The target was a bacterial protein of the glyoxalase/bleomycin resistance protein/dioxygenase superfamily. Its binding site combined a polar helical edge, several strands, and a loop carrying proline and aromatic side chains.

Here is the target: MSTTTFTALQPFVPGGADYAASRQLFAALDFVEEWEAGDVCGFRSGPVSFILQDFHDDHFAHNLMLRICVADLDAWWKDMKQRDLETRFPGFRLGEPTDFPWGREVHMIDLAGVCWHIASD

And here is the starting design, a 78-residue minibinder: MKRYTRRERRLIIEEGIMAAMARYDGYAELFFRAGEAYHRAKKEGLSDDEIIQRLFDAIGARPEDRAEYLRKIRERLQ

Predicted structure:
């Protein structure tokens, strides 16, 4: 095992105007909130983690995109669709699985306006 | 009838999205809109030309800009 190998990447993600609602959204997406420290909290889903900030800037959020992978995209989408998240979290949007030229993805917009590209590994 | 390769289709779609970024802030929102339009157009069985127009509509591309975007795309496909 190399001592110079990175072991994780944890982006800072803006939580938008309603940080509390964003925390609830990511919990409803099956991220676990592992820690909290005032204006930031850490979320994890298996090997994937990020830091949610109590920070609102439409320009930053609306120009940030993240790509995250799941084992089975269609199963993931079906499960998430059944949770009725768009009704429970006004502003959250979940797209249909689509075969784009670069691969099959689902896109979703979180409460801050960040676009997440969900793909199968 | 000309068929586009996967790489060519990717370029056409990415040029449309990139053009929106050059004109408008909010790339995340525009990408999501373009993705929805693409999904719907594929489900409807639309031609590549029709898909491209639906993508332009979704990202709010002005009519005067569309011909120039297509000209640039065609140049890159040659």
């Amino acid at each position: 095992m190399s001592t110079t190998t990175f072991t994780a990447l944890q982006p800072f993600v803006p939580g938008g105007a309603d940080y509390a609602a964003s925390r609830q959204l990511f919990a409803a997406l099956d991220f676990v909130e592992e820690w909290e420290a005032g204006d930031v909290c850490g979320f994890r889903s298996g090997p994937v983690s990020f830091i949610l900030q109590d920070f609102h800037d439409d320009h930053f959020a609306h120009n940030l995109m993240l790509r995250i992978c799941v084992a089975d995209l269609d199963a993931w989408w079906k499960d998430m669709k059944q949770r009725d998240l768009e009704t429970r979290f006004p502003g959250f949007r979940l797209g249909e699985p689509t075969d784009f030229p670069w691969g099959r993805e689902v896109h979703m917009i979180d409460l801050a306006g960040v676009c997440w590209h969900i793909a199968s590994d | 009838m000309k068929r586009y390769t996967r790489r060519e289709r990717r370029l056409i779609i990415e040029e449309g999205i990139m053009a929106a970024m050059a004109r408008y802030d909010g790339y995340a929102e525009l990408f999501f809109r373009a993705g929805e339009a693409y999904h719907r157009a594929k489900k409807e069985g639309l031609s590549d030309d029709e898909i491209i127009q639906r993508l332009f509509d979704a990202i709010g591309a002005r009519p005067e800009d569309r011909a120039e975007y297509l000209r640039k795309i065609r140049e890159r496909l040659q």

All the structures and binding effects that follow were predicted by computer, and none was measured. Each trial mutated the best binder so far, which we'll call the incumbent, and was judged against it.

Trial 1 combined R10M, I13W and D25N. Arg10 had grazed the target's Pro101 and Trp102, Ile13 had rested on Pro101, and Asp25 had hydrogen-bonded to target His59 and Asn63. The set was predicted to stabilize the complex greatly and became the incumbent. Met10 and Trp13 both covered Pro101 and Trp102, Trp13 also reached target Phe100, and binder Met18 met Trp102. Asn25 kept both bonds, so added nonpolar contact was the likelier explanation.

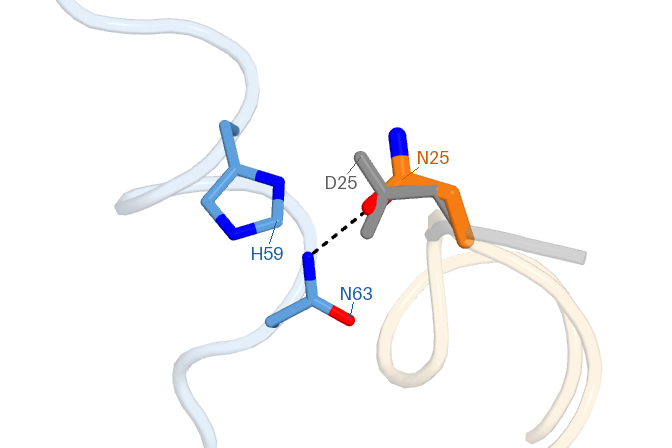
D25N beside target His59 and Asn63, with the old side chain gray, the new one orange and target residues blue. Here and below, any dashes link polar atoms that lie close in one sampled model; the text follows the consensus of the predictions, so the two can differ.

Trial 2 paired E14L with N25D. Glu14 had no steady partner, while Asn25 bonded to target His59 and Asn63. The prediction was a strongly destabilized complex. Asp25 kept those bonds and Leu14 reached target Pro101 and Trp102, but binder Arg6, Trp13 and Met18 each lost a contact with that loop. Perhaps Leu14 competed with its neighbors for room.

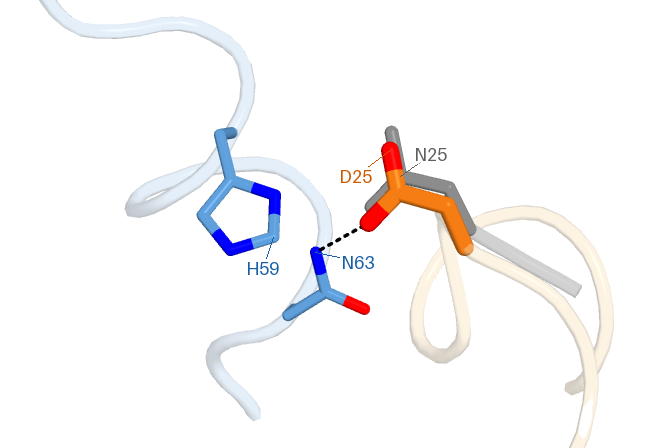
N25D with target His59 and Asn63.

In trial 3 came E14L, A22G and F31A. Only Phe31 had steady contacts, lying against target Met65, Trp102, His107 and His117. These mutations were predicted to destabilize the complex severely. No reliable binding arrangement emerged, possibly because removing the ring left a cavity, though glycine could also have loosened the first helix.

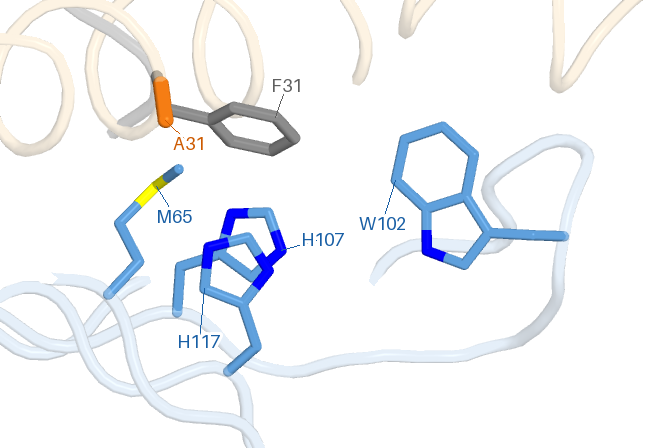
F31A among target Met65, Trp102, His107 and His117.

Trial 4 made M18W, Y27L and F32Y. Met18 had touched target Trp102. Tyr27 had lain against target Met65, its backbone bonded to His62 and Asn63, and Phe32 had nestled among target Arg93, Gly95, His107, Met108 and Ile109. A large destabilization was predicted. The binder could not be placed with confidence, leaving the cause unresolved.

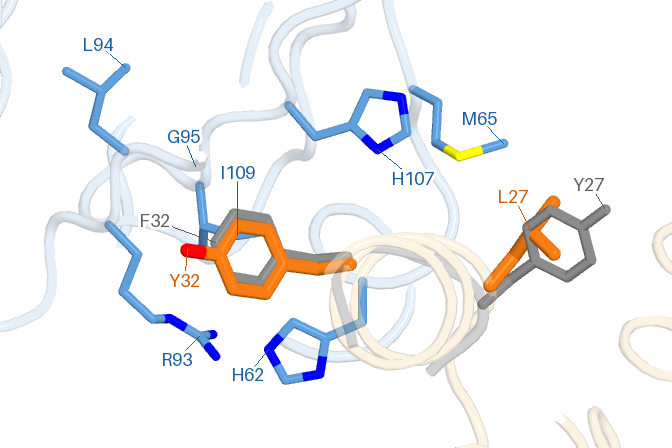
F32Y and Y27L near target His62, Met65, Arg93, His107 and Ile109.

Trial 5 tried M10D and E14L, replacing a methionine that covered target Pro101 and Trp102 and a glutamate without a steady partner. The pair was predicted to destabilize the complex sharply. No dependable structure resulted, but trading a nonpolar contact for a charge may have hurt in this setting.

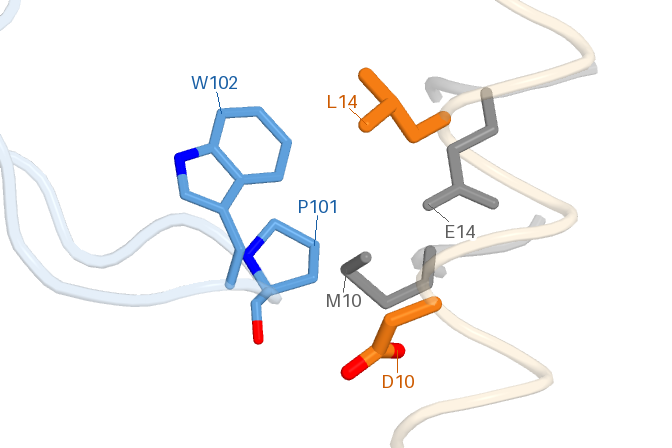
M10D and E14L laid onto the earlier design's pose, by target Pro101 and Trp102.

Trial 6 joined M10D to N25D. Again, Met10 had faced target Pro101 and Trp102, and Asn25 had held His59 and Asn63. The modelled complex was greatly destabilized. Asp25 preserved both bonds, but Asp10 only brushed Pro101, and binder Arg9 lost touch with it. That suggested a poorer grip on the loop.

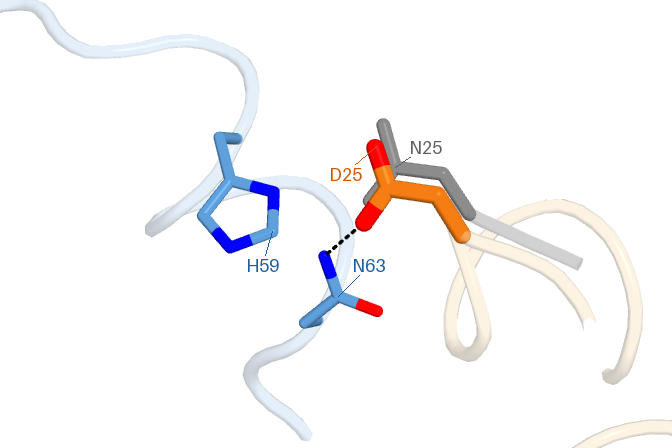
N25D next to target His59 and Asn63.

Trial 7 brought Y27F, A28N and H39K. Tyr27 and Ala28 had made backbone bonds to target His62, with Ala28 also against Cys115, while His39 had touched target Glu96 and bonded to Pro97 and Thr98. The trio was predicted to destabilize the complex markedly. Asn28 gained several bonds to the target's backbone, yet positions 25, 27 and 39 lost their hydrogen bonds. The new bonds apparently did not repay that disruption.

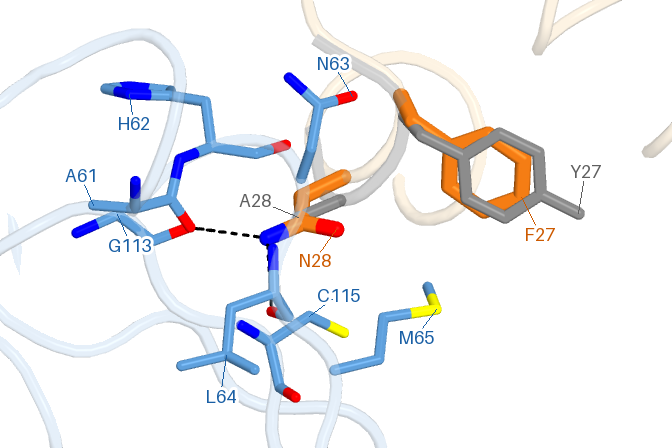
A28N and Y27F with target Ala61 through Met65, Gly113 and Cys115.

Trial 8 combined M10D, W13I and E14L. Met10 and Trp13 had covered target Pro101 and Trp102, with Trp13 also on Phe100 and Glu14 unengaged. This set was predicted to stabilize the complex and became the incumbent. Ile13 had no steady contact, Asp10 touched Pro101, and Leu14 lay on Pro101 and Trp102. Binder Arg7 and Leu11 engaged Pro101 as Arg6 and Arg9 let go. Notice that only W13I separated this from trial 5. Removing the bulky tryptophan probably let the helix settle with Leu14 against the loop.

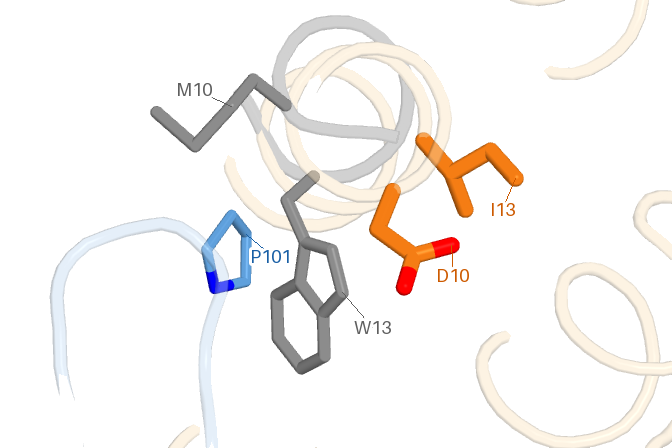
M10D and W13I by target Pro101, with the old binder laid onto the new pose.

Trial 9 introduced R7F, Y38R and H39Y. Arg7 had bonded to the backbone of target Pro101, Tyr38 had spanned Thr98, Phe100 and Pro101, and His39 had engaged Glu96 through Thr98. Heavy destabilization was predicted, with no trustworthy placement. Arginine may have been a poor substitute for a ring on that patch, though no mutation was isolated.

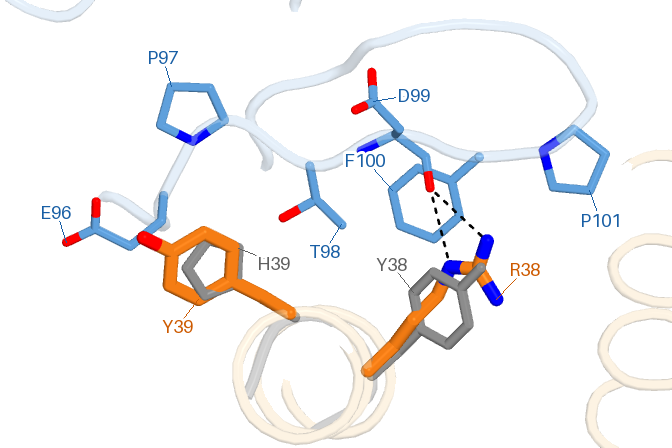
Y38R and H39Y along target Glu96 through Pro101.

Trial 10 used R7E and N25T, where Arg7 had bonded to target Pro101 and Asn25 to His59 and Asn63. Predicted stability was essentially unchanged, and the incumbent stayed. Glu7 touched Pro101 without the bond, Thr25 held only Asn63, and binder Asp10 and Tyr38 left Pro101. The contacts did not explain why this cost so little.

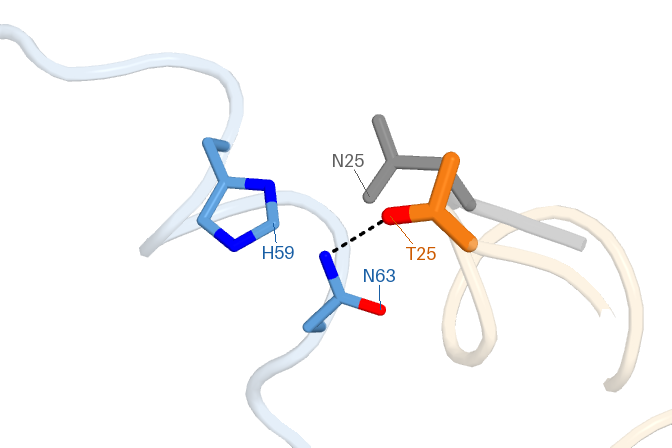
N25T beside target His59 and Asn63.

Trial 11 made F31L, F32L and Y38E. The phenylalanines had flanked target His107, and Tyr38 had covered target Thr98, Phe100 and Pro101. The changes were predicted to destabilize the complex greatly. No convincing arrangement was found. Plausibly, smaller or charged side chains could not replace the rings' broad surfaces.

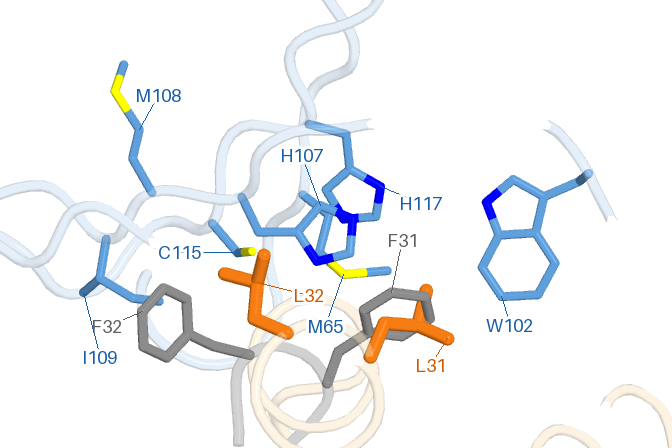
F32L and F31L laid onto the earlier design's pose, near target Met65, Trp102, His107 and Ile109.

In trial 12, R7Y, D10F and N25Q replaced two residues touching target Pro101 and one bonded to His59 and Asn63. The computed result was a severely destabilized complex. The binder's position was uncertain, so crowding by the larger side chains was only a guess.

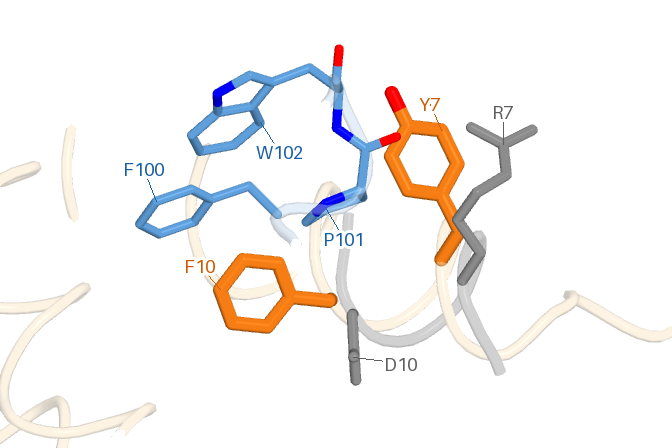
R7Y and D10F laid onto the earlier design's pose, by target Phe100, Pro101 and Trp102.

Trial 13 paired R7L with N25Q, again replacing hydrogen-bond partners of target Pro101, His59 and Asn63. The pair was predicted to destabilize the complex strongly. Leu7 hardly reached Pro101, binder Asp10 and Tyr38 lost it, and Gln25 held only His59, although binder Lys42 gained a bond to target Asp99. Compared with trial 10, this hinted that Asn63 was the more valuable partner.

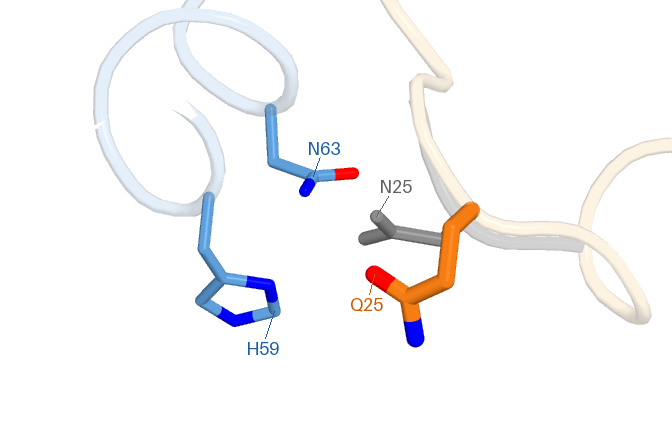
N25Q with target His59 and Asn63.

Trial 14 tried R7L and A28L. Arg7 had held target Pro101, and Ala28 had sat against target His62, Asn63 and Cys115. A large destabilization was predicted, without a credible bound structure. Leucine may have been too big for alanine's niche, as asparagine perhaps was earlier.

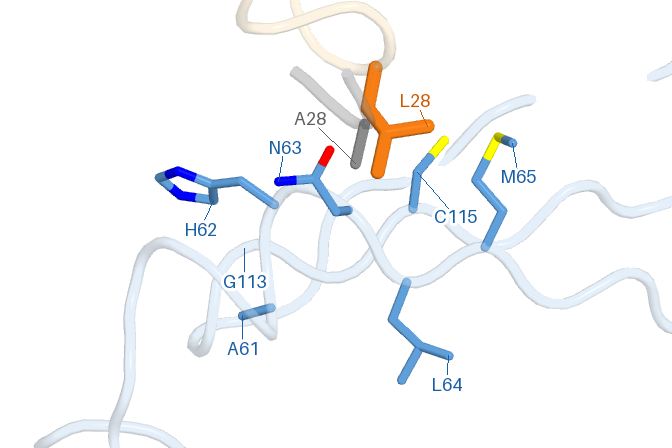
A28L near target His62, Asn63 and Cys115.

Trial 15 combined N25E, H39K and R66E. Asn25 had bonded to target His59 and Asn63, and His39 to Pro97 and Thr98, while binder Arg66 had no steady contact. Together they were predicted to destabilize the complex sharply. Glu25 kept both bonds and Glu66 stayed unengaged, but Lys39 lost the Thr98 bond, as in trial 7. That loss was one plausible cause.

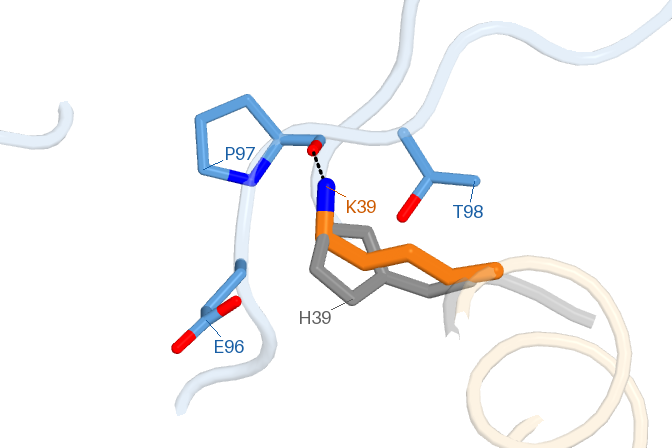
H39K beside target Glu96, Pro97 and Thr98.

Trial 16 made N25D and D49E. Asn25 had bonded to target His59 and Asn63, and Asp49 had no lasting target contact. The pair was predicted to stabilize the complex and became the incumbent. The contacts were unchanged and offered no explanation. Aspartate's charge might have suited His59, but earlier swaps, mixed with other mutations, had pointed the other way.

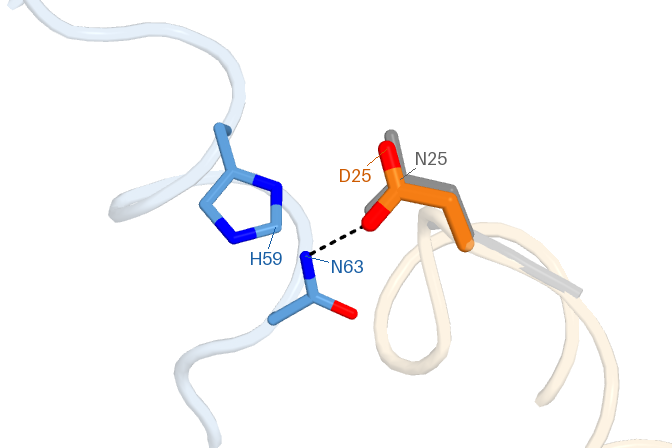
N25D facing target His59 and Asn63.

Trial 17 brought L11V, D25L and F31M. Leu11 had touched target Pro101 and Trp102, Asp25 had bonded to His59 and Asn63, and Phe31 had met Met65, Trp102, His107 and His117. The set was predicted to destabilize the complex greatly, and no reliable placement emerged. Losing both a polar side chain and an aromatic ring probably contributed.

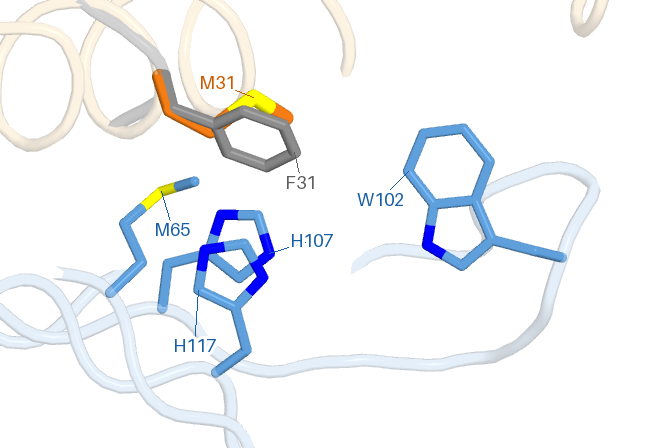
F31M among target Met65, Trp102, His107 and His117.

The best design, then, came from trial 16. Positions 13 and 25 had reverted, leaving R10D, E14L and D49E, and its complex was predicted to be far more stable than the starting one.

Here is its sequence: MKRYTRRERDLIILEGIMAAMARYDGYAELFFRAGEAYHRAKKEGLSDEEIIQRLFDAIGARPEDRAEYLRKIRERLQ

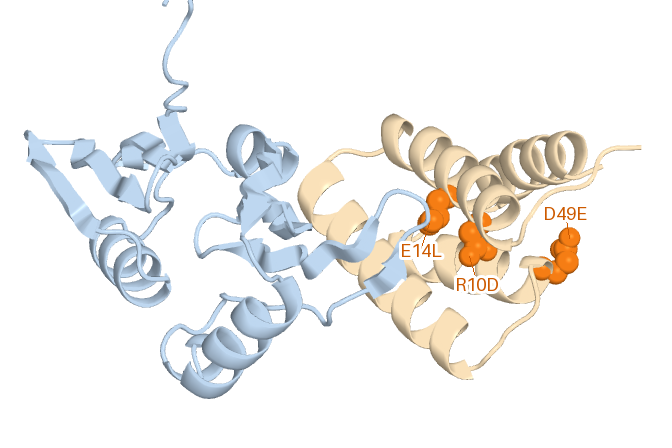
The final complex, with the target pale blue, the binder pale orange and side chains that differ from the start as orange spheres.

So what did this target want? The predictions favored nonpolar cover for its Pro101 and Trp102, supplied by binder Leu11, Leu14 and Met18, and disfavored tryptophan at 13 alongside Leu14. They favored a short polar residue at binder position 25 that reached target Asn63, and a small alanine at 28, where the backbone joined that of Tyr27 in bonding to target His62.

The leading designs also kept aromatic Phe31, Phe32 and Tyr38, along with His39 bonded to target Thr98. Binder Glu29 formed a salt bridge with target Arg93, but was never varied. Variants that removed those rings, enlarged position 28 or put lysine at 39 were predicted to fare much worse, though always in company with other mutations.